Designing a minibinder against ribosomal silencing factor RsfS

The target, RsfS from Acidobacteriota: MDAEIFSRLQKVVAAMEAKKAYHLLALDVSGKTSIADAFVLCSVASSRQAQAVADEVDRVLAQAGVHALSVEGYLHGTWILMDYGDFVLHIFQEDRREYYGLERLWGDAPDITAALRPPQSL

The starting binder, 69 residues long: SREELVRIINEILKRFLEFVGNPDEELVEKILRGEPIDEEDVEKFIKMGVRGPARFMAEVKLDLLRANR

Predicted structure:
Amino acid sequence: MDAEIFSRLQKVVAAMEAKKAYHLLALDVSGKTSIADAFVLCSVASSRQAQAVADEVDRVLAQAGVHALSVEGYLHGTWILMDYGDFVLHIFQEDRREYYGLERLWGDAPDITAALRPPQSL
Amino acid sequence: SREELVRIINEILKRFLEFVGNPDEELVEKILRGEPIDEEDVEKFIKMGVRGPARFMAEVKLDLLRANR
């Protein structure tokens, strides 16, 4: 995975955790699809939390000059998709995440979540 | 395998039916019956007026099928 993409994904995970998103999952899908190198999923408890996570990701990445190509589902806040081209983010209310089960599309894709986290969850 | 991928895609497309605006009855019935679907079926699904994040993910499914021909 490109080091700059990896650095941006580290910022994404930090932003998600800063807004108390849970069940974070980052998958290296570069061997599975040409659409993106990584998919990042997280869970939230409410529409307002979903919007707060999306806002924080947007804020942190914009500080590094990185902007989403598109954002879908923001107003509803049940499933927000943020397309950054090289990676795609999913912010789900948990029941929606379980219902759609999108993780199954990726089968044995490498789980890089732990590699993206800073060592501060003691 | 392509066969496992097709089964997973079919199940998720069933759940995406709530996002369609202009359903094609024949395709909807095929999806609900769990019949094997192909690239042409997914292209038709997208044309049923799929909205929001489900539209993006339907395009991803099409890419996955094309990559696993």

Every structure and binding effect described here was predicted by computation, not measured.

The site centred on the target's strand residues F39, W79, L81 and V88 and its helical residues Y100, L102, L105 and W106, with a loop from G31 to A36 alongside. In the starting binder, helix 1 lay against target W79 and the stretch from R96 to L105. Helix 4 ran from target E72, across the strands, to the loop. Each round applied its substitutions to the best design so far.

1. With P53->L + D63->S introduced, predicted binding weakened greatly, and the starting design stayed. Binder P53 had rested against target E72, G73, W79 and L81, while binder D63 had hydrogen-bonded to target T33 and S34. The variant could not be placed reliably. Serine may have been too short for those bonds, or leucine a poor substitute for the compact proline.

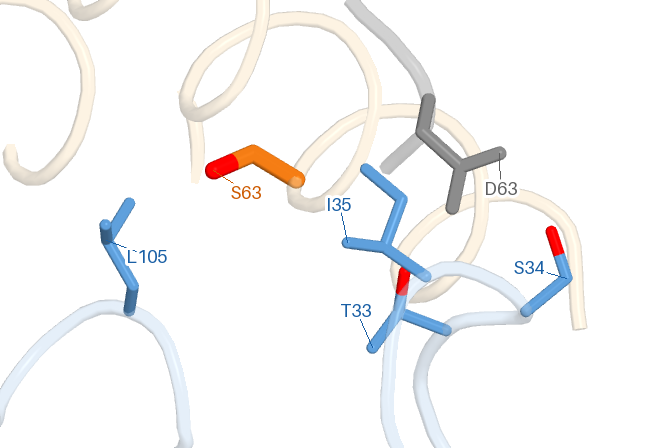
D63->S overlaid on the earlier pose, with the old side chain gray, the new one orange and target T33, S34, I35 and L105 blue. Throughout, dashed lines are the polar contacts of just the one model drawn; the discussion ignores those that don't recur across predictions.

2. With F19->W + E59->I in place, the binder was expected to bind far worse, and the pair was dropped. Binder F19 had lain against target W79 and Y100, whereas binder E59 had only grazed target I35. No dependable arrangement emerged, so crowding of the target's aromatic rings by the larger tryptophan was only a possibility.

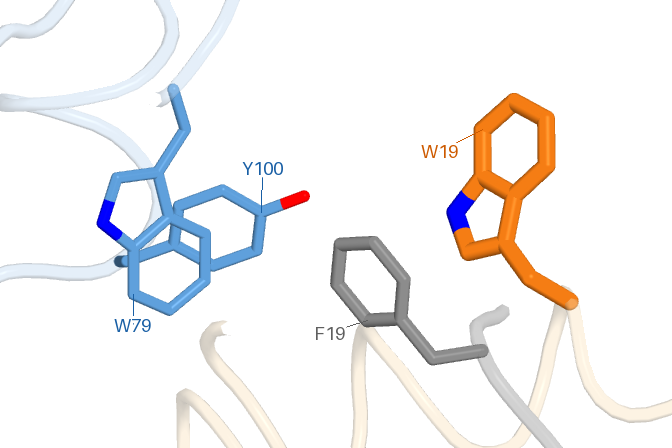
F19->W overlaid on the earlier pose, beside target W79 and Y100.

3. Under F56->Y + E59->Y, the modelled interaction was favoured, and this became the best design so far. Binder Y56 kept phenylalanine's packing against target I35, L81, D83 and V88, and binder Y59 still only brushed target I35. Binder K61 lost its contact with target L105. These contacts did not explain the gain.

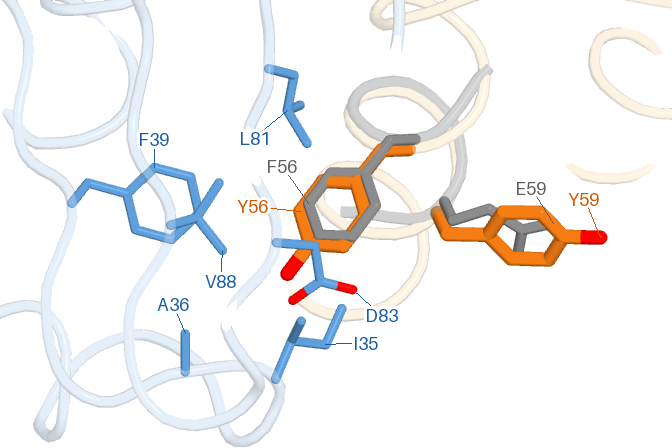
F56->Y + E59->Y near target I35, L81, D83 and V88.

4. Introducing I12->V + R15->Y sharply weakened computed binding, so neither was kept. Binder I12 had nestled against target L102 and L105. Binder R15 had lain along target Y99 and Y100, hydrogen-bonding to the backbone of the former. The new complex was uncertain, but valine offers less hydrophobic reach, and a rigid tyrosine might not have reproduced arginine's bond.

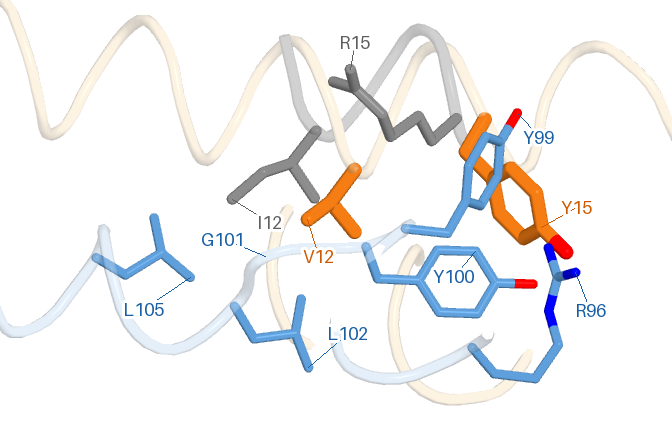
I12->V + R15->Y overlaid on the earlier pose, with target Y99, Y100, L102 and L105.

5. Carrying E18->M + L64->S, the binder was predicted to bind much worse, and the variant was set aside. Binder E18 had formed a salt bridge with target R96 and a hydrogen bond with target Y100. Binder L64 had touched target K32, L105 and W106. No trustworthy pose was found. Methionine cannot form a salt bridge and serine offers little nonpolar surface, so either could have contributed.

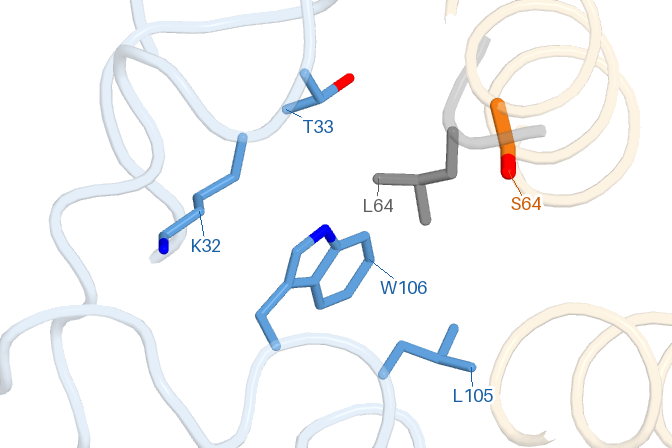
L64->S with target K32, T33, L105 and W106.

6. Under F16->L + A67->R, the predicted interaction was essentially unaffected, and the round 3 design remained. Binder L16 still met target W79 and Y100 but, unlike phenylalanine, missed L102. Where alanine had hardly reached target K32, binder R67 hydrogen-bonded to its backbone and lay against it and T33. Other contacts shifted too, with binder M57 also leaving target L102. A gain at the loop may have offset looser central packing.

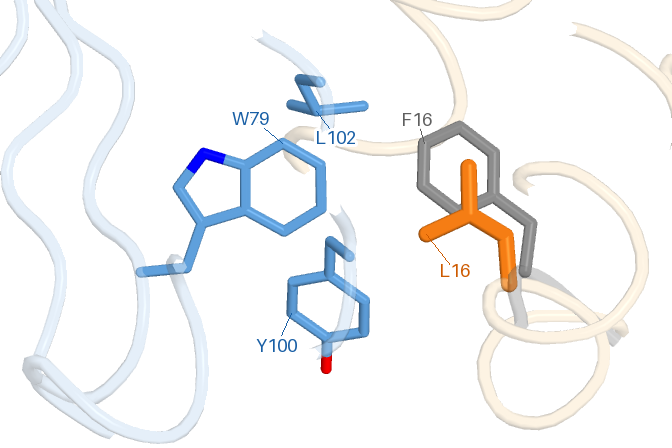
F16->L with target W79, Y100 and L102.

7. When E18->D + Y56->H was introduced, modelled binding fell steeply, and the pair was discarded. The shorter binder D18 lost the salt bridge to target R96 and the hydrogen bond to Y100, merely skimming Y99. Binder H56 retained target L81 and V88 but gave up I35 and D83. Charge without reach, and a smaller, more polar ring, were both plausible causes.

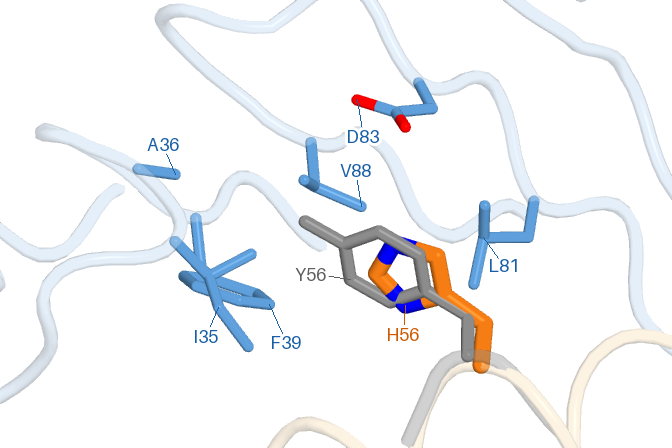
Y56->H among target I35, L81, D83 and V88.

8. With A54->L + L64->R in place, expected binding was far worse, and neither was retained. Binder A54 had sat against target W79, and binder L64 against target K32, L105 and W106. The variant's placement was unresolved. Leucine may have needed more room than alanine, while arginine would have brought positive charge to a largely hydrophobic patch beside a lysine.

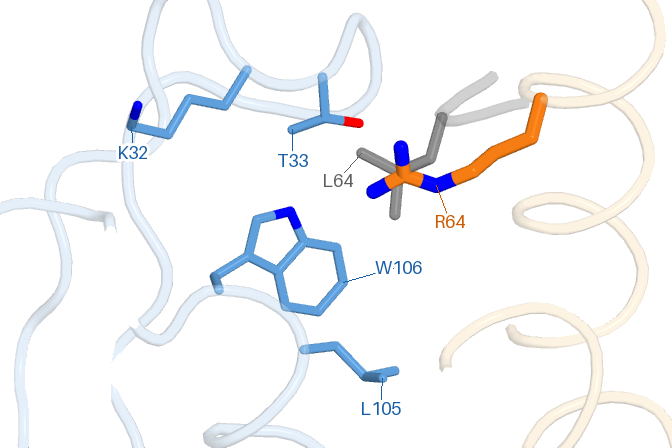
L64->R beside target K32, L105 and W106.

9. Under G52->Y + P53->Q, the computed interaction was strongly disfavoured, and the variant was dropped. Binder G52, in a loop, had scarcely touched target E72, while binder P53 had fitted against target E72, G73, W79 and L81. The new contacts could not be determined. Replacing glycine and proline, both unusual in backbone geometry, may have disturbed the entry into helix 4.

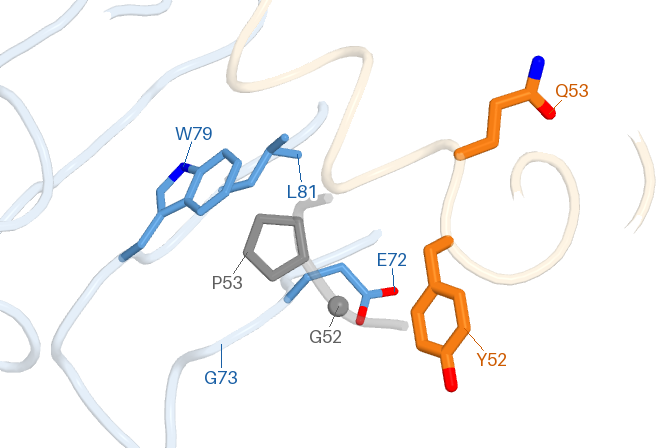
G52->Y + P53->Q overlaid on the earlier pose, with target E72, G73, W79 and L81.

10. Introducing I12->M + R15->W greatly weakened predicted binding, leaving the round 3 design in place. No reliable complex showed whether binder position 12 still reached target L102 and L105, or position 15 target Y99 and Y100. As in round 4, an aromatic ring may have replaced arginine poorly, but position 12 had again changed with it.

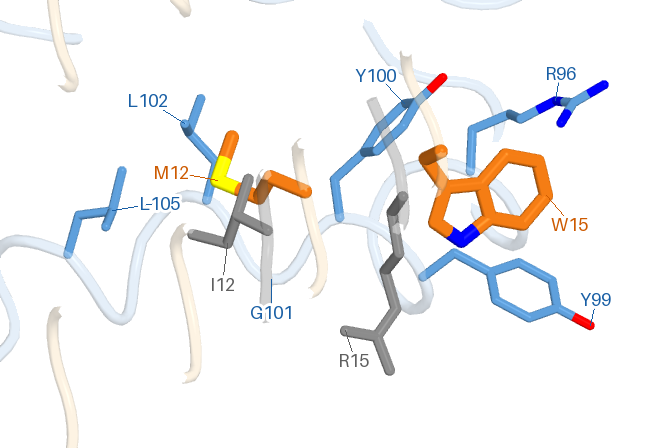
I12->M + R15->W near target Y99, Y100, L102 and L105.

11. With K61->L + A67->R in place, the binder was predicted to bind better and became the best design so far. Binder K61 had lacked a steady partner, whereas L61 settled against target L105. Binder R67 again reached beyond alanine, bonding to the backbone of target K32 and packing against K32 and T33. Meanwhile, binder A54 and L64 loosened from target W79 and K32, respectively. The new hydrophobic contact and the loop bond may both have helped.

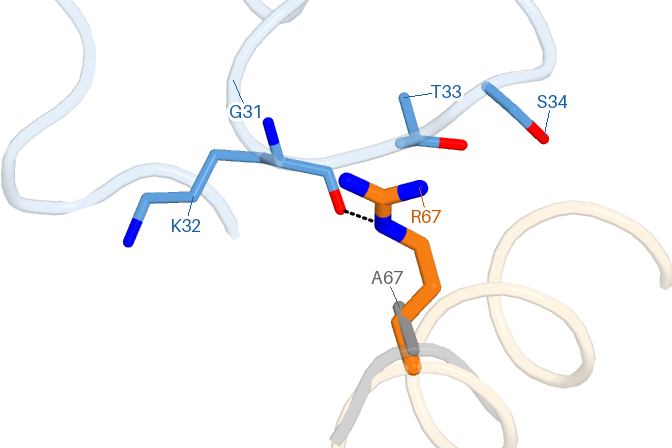
A67->R beside target G31, K32, T33 and S34.

12. Under Y56->F + L61->Q, the modelled interaction was about the same, so the round 11 design stood. Binder F56 kept tyrosine's target partners I35, L81, D83 and V88, and binder Q61 still touched target L105. The contacts loosened in round 11 returned. This suggested that neither the hydroxyl at 56 nor a strictly hydrophobic residue at 61 was essential.

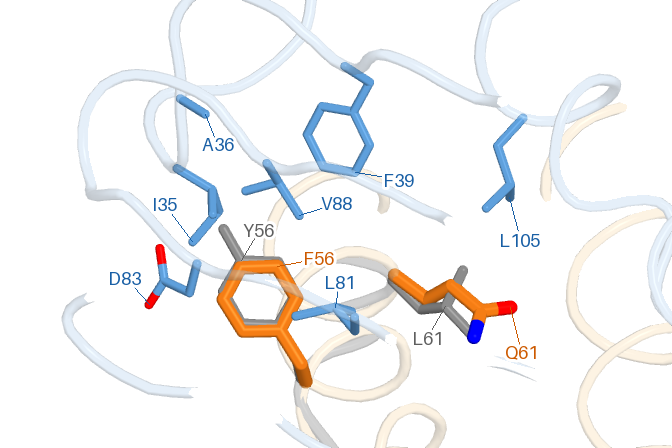
Y56->F + L61->Q with target I35, L81, D83, V88 and L105.

13. Once A54->L + D63->P was introduced, computed binding weakened severely, and the pair was rejected. Binder A54 had only grazed target W79, while binder D63 had bonded to target T33 and S34 and touched I35. The variant had no well-defined pose. Proline lacks aspartate's hydrogen-bonding side chain and may have distorted the helix, though added bulk at 54 could also have mattered.

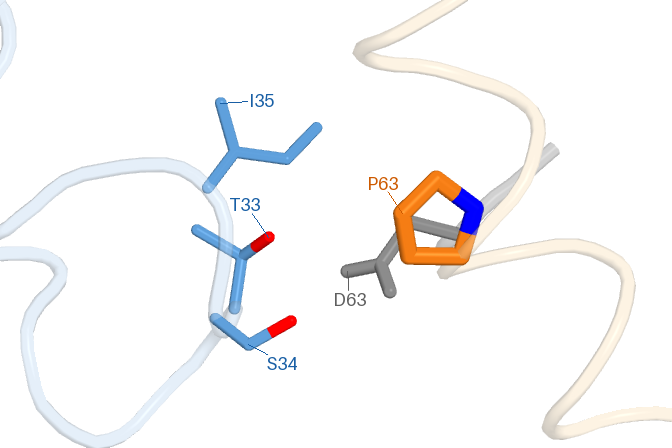
D63->P next to target T33, S34 and I35.

14. With I8->F + R15->I, the binder was expected to bind far worse, and neither was carried forward. Binder F8 kept isoleucine's contact with target R104 but lost L105. Binder I15 still lay against target Y99 and Y100, without arginine's hydrogen bond. Binder F16, Y56 and M57 also parted from target Y100, D83 and F39, respectively, suggesting a poorer fit across both helices.

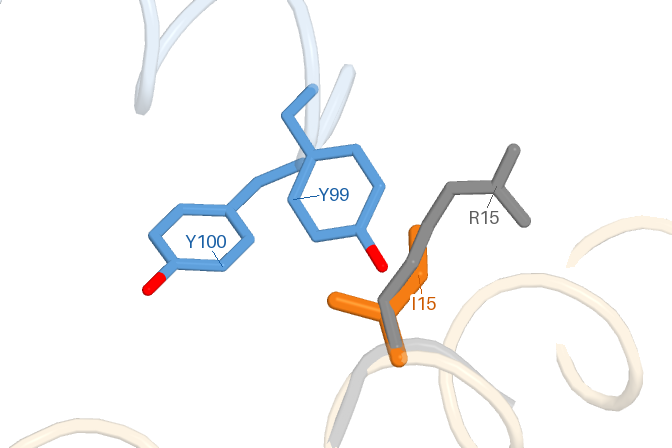
R15->I beside target Y99 and Y100.

15. Under A54->E + D63->E, the predicted interaction was heavily disfavoured, and the variant was left behind. Binder E63 still hydrogen-bonded to target T33 and S34 but lost aspartate's bond to the S34 backbone. Binder E54, reaching further than alanine, pressed against target W79 and bonded to Y100. Binder F16, E18 and F19 lost their links to target L102, Y100 and W79, respectively, so the new glutamate at 54 may have competed with helix 1.

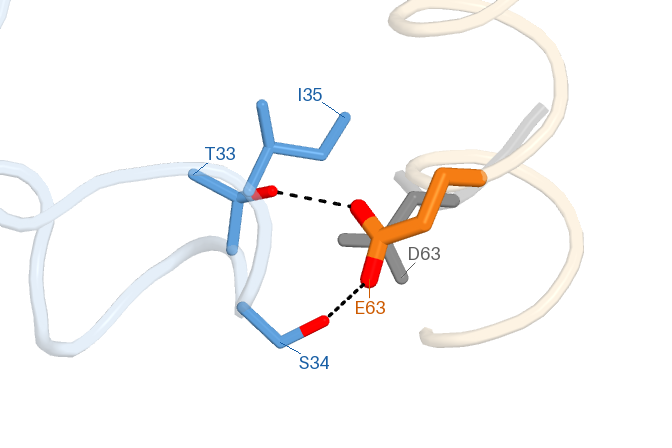
D63->E with target T33, S34 and I35.

16. Introducing Y56->F + L61->M left modelled binding about unchanged, and the best design so far was kept. Binder F56 preserved the packing against target I35, L81, D83 and V88, and binder M61 took over leucine's contact with target L105. Similar side chains appeared to do similar work.

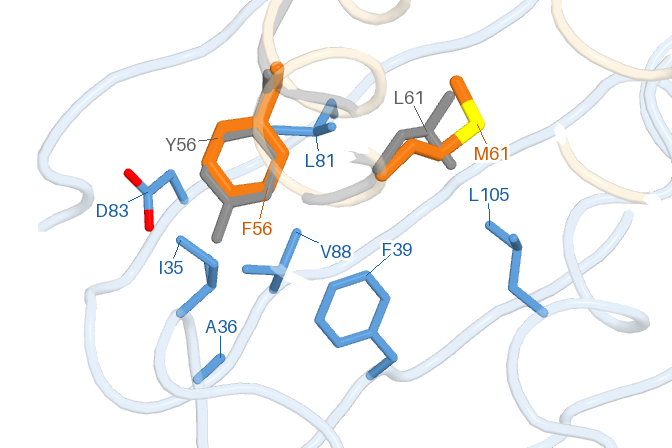
Y56->F + L61->M among target I35, L81, D83, V88 and L105.

The best design overall came from round 11 and carried F56->Y + E59->Y + K61->L + A67->R. Its interface was modelled with confidence, and its predicted binding was far better than that of the start.

Its sequence: SREELVRIINEILKRFLEFVGNPDEELVEKILRGEPIDEEDVEKFIKMGVRGPARYMAYVLLDLLRRNR

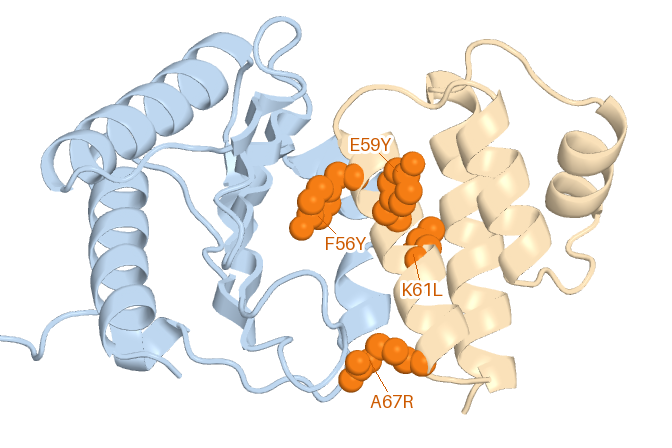
The final complex, with the target pale blue, the binder pale orange and the side chains from F56->Y + E59->Y + K61->L + A67->R as orange spheres.

Because substitutions came in pairs, lessons about single positions remained inferences. The predictions favoured a hydrophobic centre, with binder I8, I12, F16, F19, P53, M57, V60 and L64 covering the target surface around W79, Y100, L102, L105 and W106. Binder position 56 suited tyrosine or phenylalanine, and 61 accepted leucine, methionine or glutamine. Around that centre, they favoured polar side chains of suitable reach: binder R15 for the target Y99 backbone, binder E18 for target R96 and Y100, and binder D63 and R67 for the target loop from K32 to S34. The changes to avoid, on these predictions, were enlarging binder A54, making L64 polar, and replacing P53 or the hydrogen-bonding R15, E18 and D63.